# Mutating a minibinder against a bacterial RelE/StbE toxin

Target, a type II toxin-antitoxin mRNA interferase of the RelE/StbE family: MEFFPEAISDLKKVEKSVALRVLNKLKWISENFSEITPESLTGKLKGLFKLRVGNWRVIYSVDRKKKVIKIYMVAHRSKIYKF

Starting binder, 81 residues: MARISINLGGLEFRFIVDVNDPEQIRATGVLILYLYFAMAESGEDEKLNSKQLSEVIETARELGEALRKAKKKKKKKKKKK

Modelled complex:
Amino acid sequence: MEFFPEAISDLKKVEKSVALRVLNKLKWISENFSEITPESLTGKLKGLFKLRVGNWRVIYSVDRKKKVIKIYMVAHRSKIYKF
Amino acid sequence: MARISINLGGLEFRFIVDVNDPEQIRATGVLILYLYFAMAESGEDEKLNSKQLSEVIETARELGEALRKAKKKKKKKKKKK
């Protein structure tokens, strides 16, 4: 899986326990890549997906040709309405 | 931007890092440590932990050089202001 610069910074800023939960869920999705049914985003973020981790949301995309998950950002659910 | 790659537990983790930003380089190092500890806490064998530790050490050296370069560039930009 591939972490973009904003996602790297976001994961550093959250509590360690949150970061570990996010990383474990992303690891599971990567291992089960062909079996996932991602939750789609709309509007300006059309074509992207969200992963729910407690009160946090991970914004990602799936490149099925390269079989890679691209992680763009991690945000608190209270800020996701802006996306 | 630089791509830094590490293989942990049979998964490739890639980081798109702004090598002009020391804080982002540090954040990348922290995430790699988080991944390493997550693998260790899952109860993996010592053999797997040793291989993963070697990958972490090699990646940490690469990040350390990038951090030193980024600090030099940040100081130069500060002087130009």

The site comprised the target's N-terminal strand (M1 to F3), loop residue F4, and helical residues from P5 to E31. The binder's second strand paired with that strand, while its first helix lay against the helical surface. Nothing was measured: all structures and outcomes were computed. Each round mutated the best design so far, called the template.

## Round 1: A2->K + L11->M + A38->V

Binder A2 had no steady contact, strand residue L11 touched target K27 and E31, and helix residue A38 grazed target L20 and N24. The mutant complex was predicted to be tighter, and it became the template.

K2 stayed off the interface, M11 met target S30 and E31, and V38 packed against target N24. Binder L31 and L35 also gained hydrophobic contacts. Fuller packing probably helped, though no mutation could be credited alone.

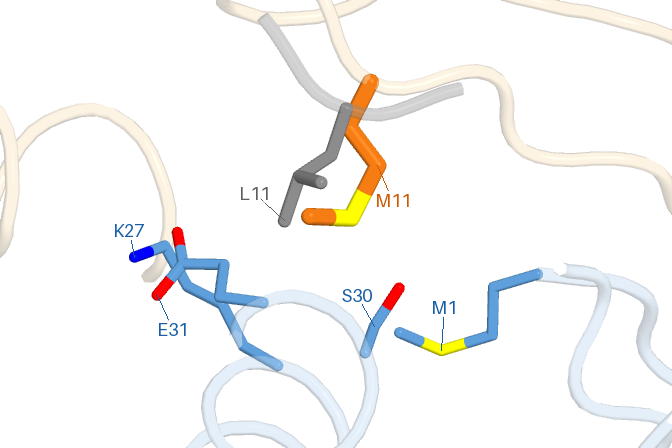
Binder L11->M near target K27, S30 and E31, with the old side chain gray, the new one orange and target residues blue. Only one of the repeated predictions is pictured each time, with dashes for its possible hydrogen bonds; the discussion ignores those that don't recur across predictions.

## Round 2: L31->V + Y34->L

On the binder's first helix, L31 touched target F3, I8, L11 and L23, and Y34 touched K16, A19, L20 and L23. Predicted binding stayed about where it was, and so did the template.

V31 kept only target L11, while L34 lost just A19. Smaller hydrophobic side chains were apparently tolerated here.

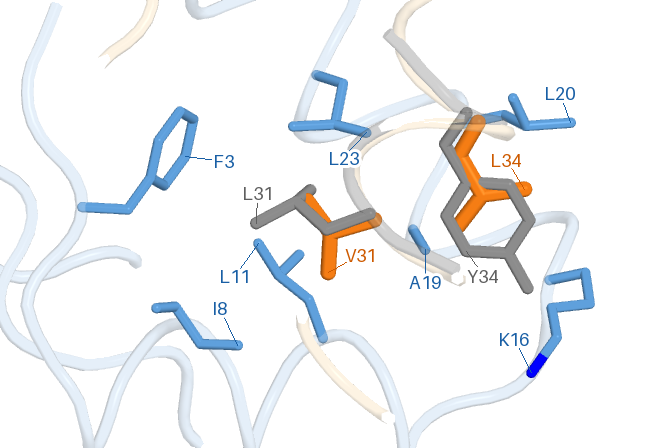
Binder L31->V + Y34->L with target F3, I8, L11, L20 and L23.

## Round 3: L31->A + L35->F

Binder L31 and L35 both contacted target F3 and L23. This variant was predicted to be a far weaker binder and was dropped.

The model could not place it reliably. Alanine may have left a gap in the hydrophobic patch, or phenylalanine may have fitted poorly.

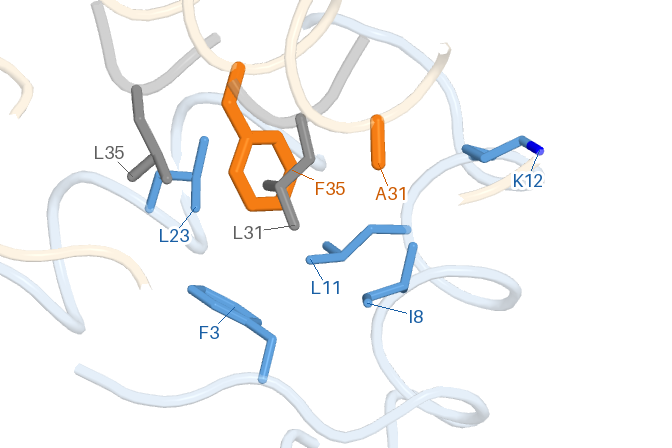
Binder L31->A + L35->F beside target F3, I8, L11 and L23.

## Round 4: F13->W + Q24->R + L35->F + S42->L

Binder F13 touched target M1, Q24 hydrogen-bonded to the P5 backbone and S9, L35 touched F3 and L23, and S42 hydrogen-bonded to K27. Modelled in complex, the variant seemed much weaker and was discarded.

R24 kept both bonds, W13 added target F3 and K27, and L42 traded its bond for packing. F35 only skimmed L23, and binder L31 lost target F3. Both F35 variants had fared badly, suggesting a poor fit for the ring, though neither isolated it.

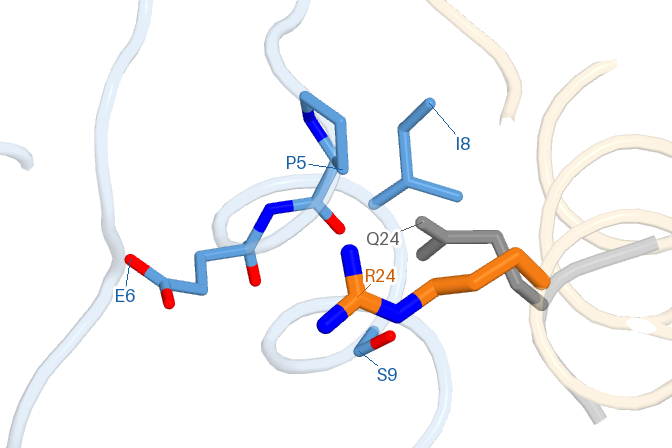
Binder Q24->R next to target P5, I8 and S9.

## Round 5: Q24->N + V30->Y + Y34->L + F37->M

Along the binder's first helix, Q24 bonded to target P5 and S9, V30 touched K12, Y34 covered K16, A19, L20 and L23, and F37 had no stable partner. The variant won on predicted affinity and became the template.

N24 kept both bonds, Y30 rested on target K12, L34 lost A19, and M37 reached K16. Packing along the lysines' aliphatic stems may have outweighed two costs: binder S42 lost its bond to target K27, and binder E44 approached the like-charged target E31.

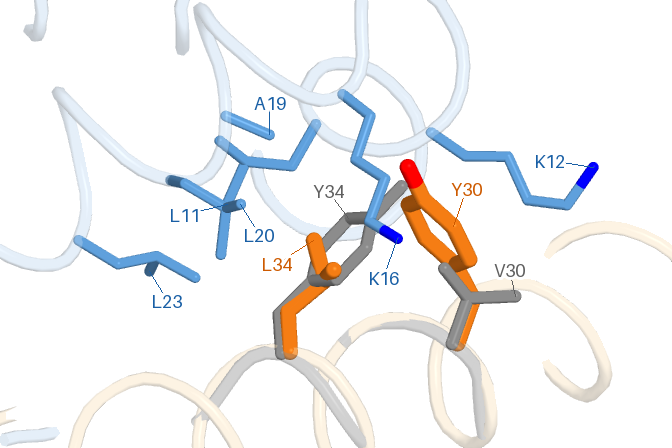
Binder V30->Y + Y34->L with target K12, K16, L20 and L23.

## Round 6: G29->M + L35->I + S42->A

Binder G29 had no lasting contact, L35 now touched only target L23, and S42 brushed K27. Computed binding was essentially unchanged, so the template stood.

I35 contacted target F3 and L23, M29 found no partner, and A42 still brushed K27. Isoleucine seemed an adequate substitute for leucine.

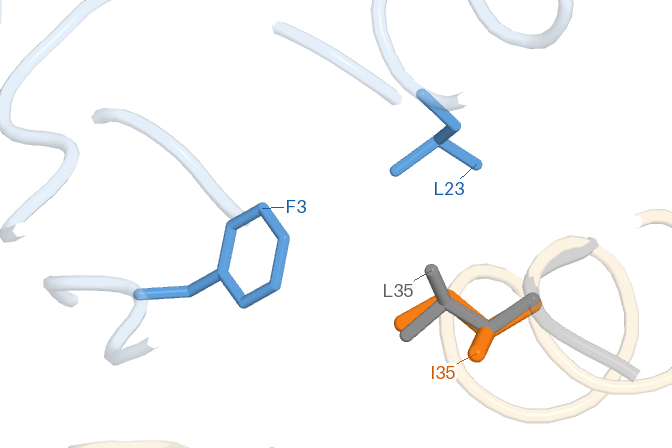
Binder L35->I beside target F3 and L23.

## Round 7: E12->D + D18->T + A27->I + Y30->F

Binder E12 paired with the backbone of target M1, D18 grazed P5, A27 touched I8 and K12, and Y30 touched K12. The complex was predicted to be far looser, and the variant was rejected.

D12, T18 and I27 kept their contacts, but F30 left target K12, and binder N24 and L31 lost some packing. The bulkier I27 may have pushed the helix away.

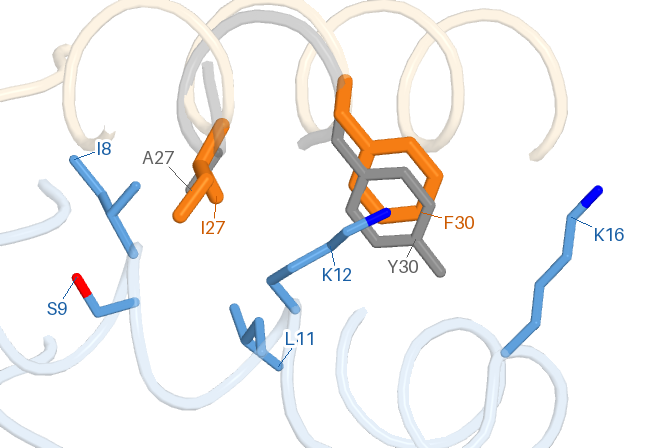
Binder A27->I + Y30->F near target I8 and K12.

## Round 8: F13->H + F15->R + T28->V

Binder strand residue F13 lay against target M1, F15 against F3 and I8, and helix residue T28 grazed I8. Predicted binding got much worse, and the template was retained.

No dependable arrangement emerged. Placing arginine's charge against hydrophobic target F3 and I8 was a plausible cause.

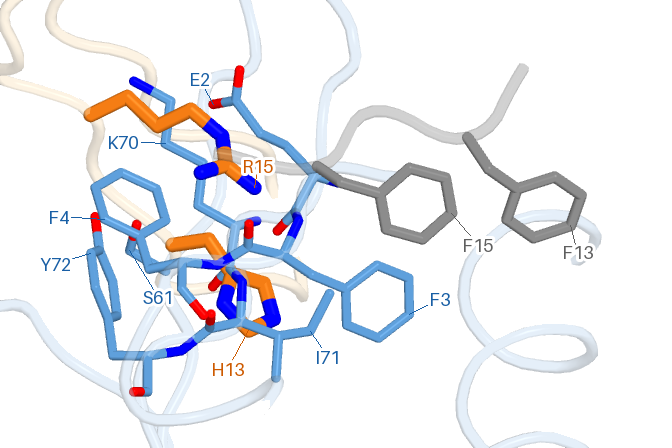
Binder F13->H + F15->R overlaid on the template's pose, near target E2, F3 and F4.

## Round 9: R14->Q + F15->K + Y30->L + L34->Q

Binder R14 touched target E2 and paired with the M1 and F3 backbone. Binder F15 touched target F3 and I8, Y30 touched K12, and L34 touched K16, L20 and L23. The variant was a much weaker predicted binder and was set aside.

Its position was uncertain. K15 and Q34 put polar groups where hydrophobic packing had been, which was probably costly.

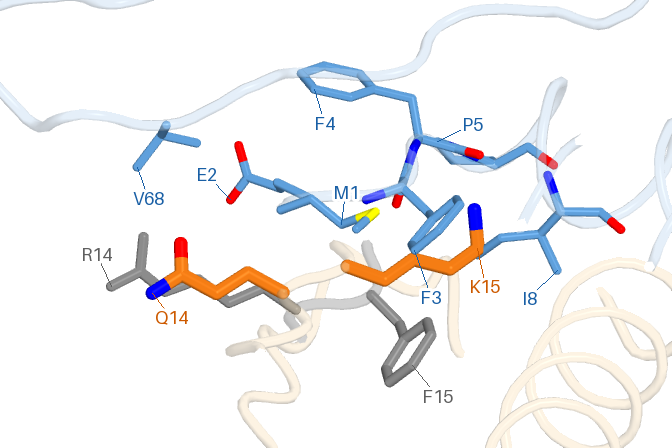
Binder R14->Q + F15->K overlaid on the template's pose, with target M1, E2, F3 and I8.

## Round 10: F13->M + R14->Y + I16->R

In the paired strand, binder F13 touched target M1, R14 touched E2, and I16 touched E2, F4 and P5; R14 and I16 also made backbone bonds. The modelled variant seemed no different as a binder and was not adopted.

M13 only skimmed target M1, Y14 packed on E2, and R16 formed a salt bridge with E2 but neared the positive K70. The backbone bonds survived, which may explain the tolerance.

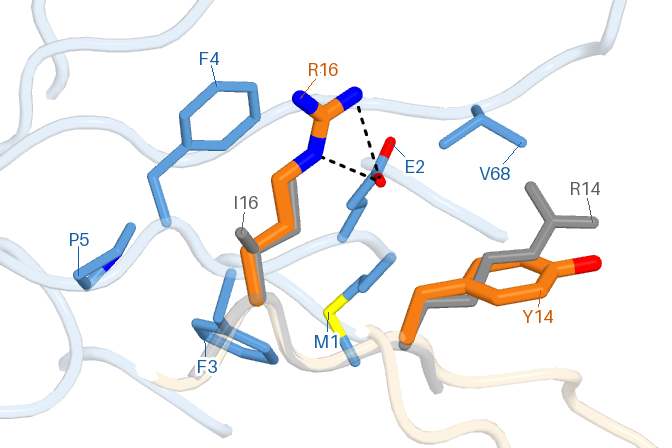
Binder R14->Y + I16->R alongside target E2, F3, F4 and P5.

## Round 11: R3->H + D18->F + L31->Y

Binder R3, on the first strand, formed a salt bridge with target E2, D18 grazed P5, and L31 touched F3, I8, L11 and L23. The variant lost heavily on predicted affinity and was dropped.

The model gave no trustworthy complex. Tyrosine may have been too large and polar for the patch leucine had filled.

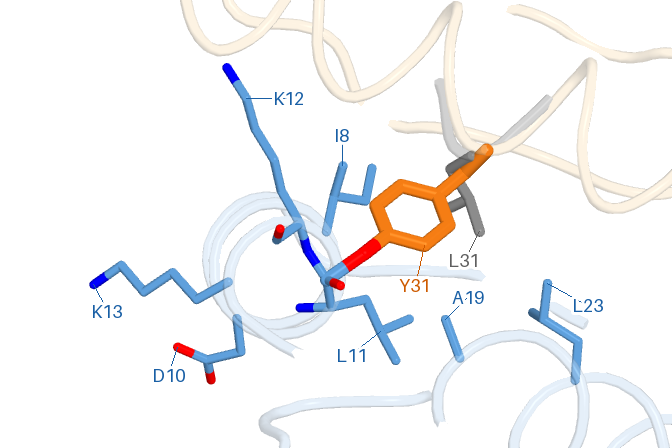
Binder L31->Y among target I8, L11, K12 and L23.

## Round 12: N24->Q + V38->S

Binder N24 bonded to target P5 and S9, while V38 packed against the target's own N24. Relative to the template, computed binding deteriorated, so neither mutation was kept.

Q24 preserved both bonds and S38 hydrogen-bonded to target N24, but binder L31 lost target F3 and L23, and binder M39 lost target K27. The new bond apparently did not repay the lost packing.

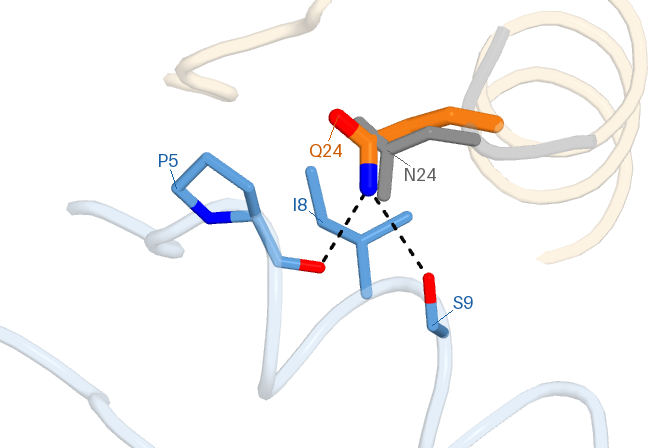
Binder N24->Q near target P5, I8 and S9.

## Round 13: F15->R + I16->V + L31->M + V38->A

Binder F15 and L31 shared target F3 and I8, I16 touched E2, F4 and P5, and V38 touched N24. The complex was predicted to be much looser, and the template remained.

No reliable placement was found. As in rounds 8 and 9, a positive charge had replaced F15, making it the likeliest cause, though it was never tested alone.

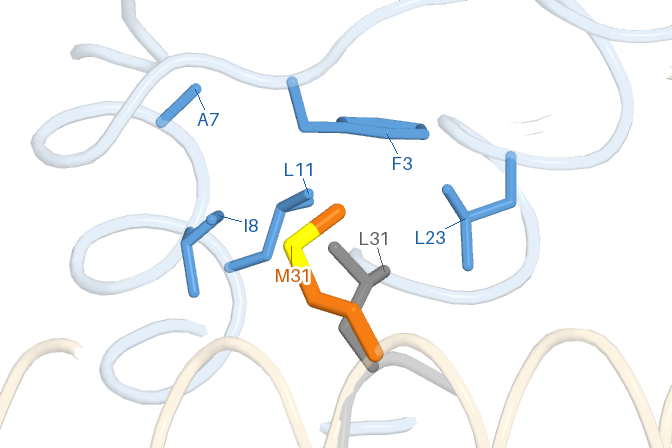
Binder L31->M overlaid on the template's pose, with target F3, I8, L11 and L23.

## Round 14: Q52->M + K78->G

Binder Q52 and K78, on the second helix, had no steady target contacts. Predicted binding got better, and this variant became the template.

Neither new residue engaged the target. Binder E44 no longer sat near target E31, perhaps easing repulsion, but the contacts did not explain how these mutations acted.

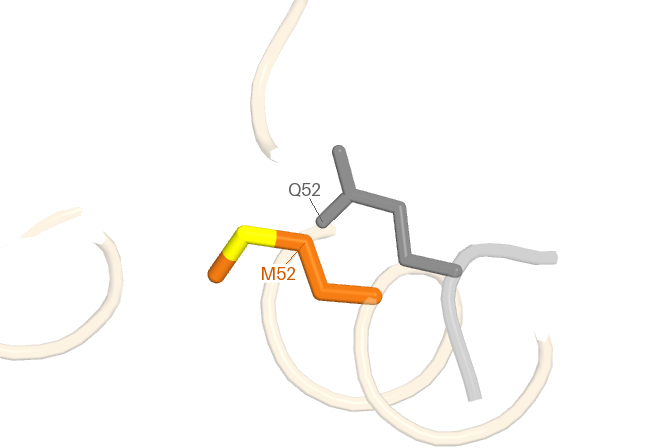
Binder Q52->M, with no target residue close enough to draw.

## Round 15: D21->S + R26->E + A66->L

Binder D21 (loop), R26 (first helix) and A66 (second helix) all lacked stable target contacts. The variant was no different in predicted binding and was not kept.

The replacements also stayed off the interface, and binder M37 regained target K16 without evident benefit.

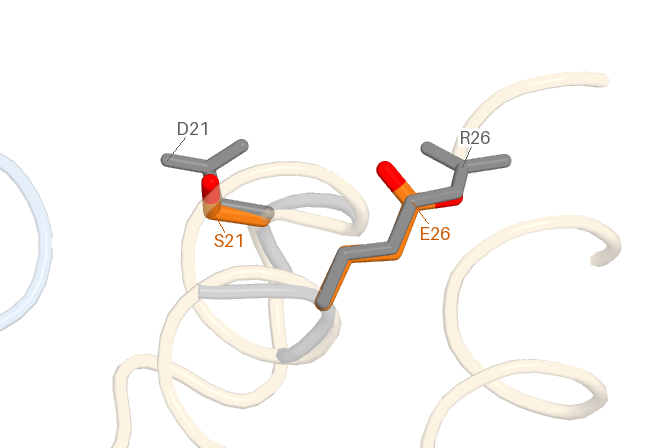
Binder D21->S + R26->E, with no target residue near enough to show.

## Round 16: R3->T + L35->I + K51->A

Binder R3 formed a salt bridge with target E2, L35 touched L23, and K51 had no steady partner. The variant tied on predicted affinity, leaving the template in place.

T3 lost the bridge, I35 added target F3, and A51 made no contact. Since I35 had also featured in a tie in round 6, the bridge appeared dispensable.

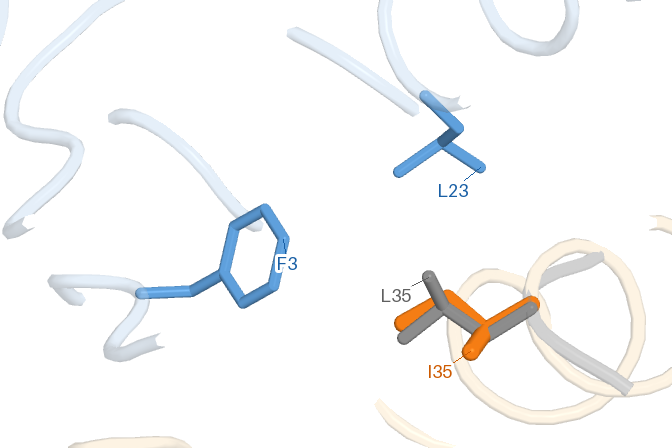
Binder L35->I with target F3 and L23.

## The final design and the target's preferences

The best design came from round 14, carried the mutations of rounds 1, 5 and 14, and was predicted to bind far better than the start.

Final binder: MKRISINLGGMEFRFIVDVNDPENIRATGYLILLLYMVMAESGEDEKLNSKMLSEVIETARELGEALRKAKKKKKKKGKKK

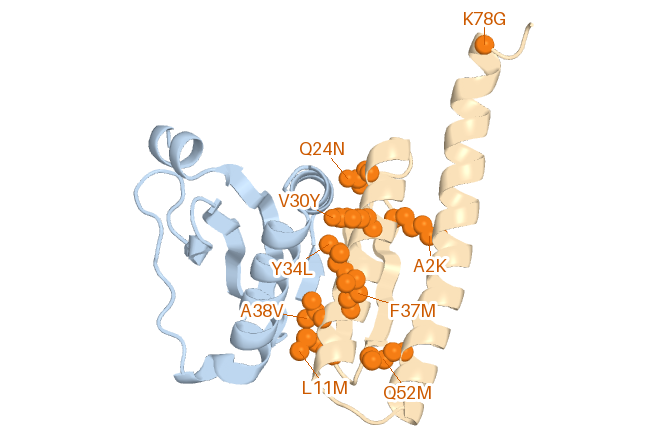
The final complex, with the target pale blue, the binder pale orange and side chains differing from the start as orange spheres.

The predictions favored a binder strand pairing with target M1 and F3 through the backbone of positions 12, 14 and 16. Side chains at 14 and 16 could vary, but phenylalanine stayed at 15, against target F3 and I8.

On the binder's helix, they favored aliphatic residues over the target's hydrophobic patch: leucine or valine at 31, leucine at 34, and leucine or isoleucine at 35. Around these, the best design had N24 bonding to target P5 and S9, a small A27, Y30 on target K12, V38 on target N24, and M11 by target S30 and E31.

The substitutions to avoid, all inferred from combined mutations, were a positive charge at binder position 15, alanine or tyrosine at 31, phenylalanine at 35, extra bulk at 27, and polar residues at 34 or 38.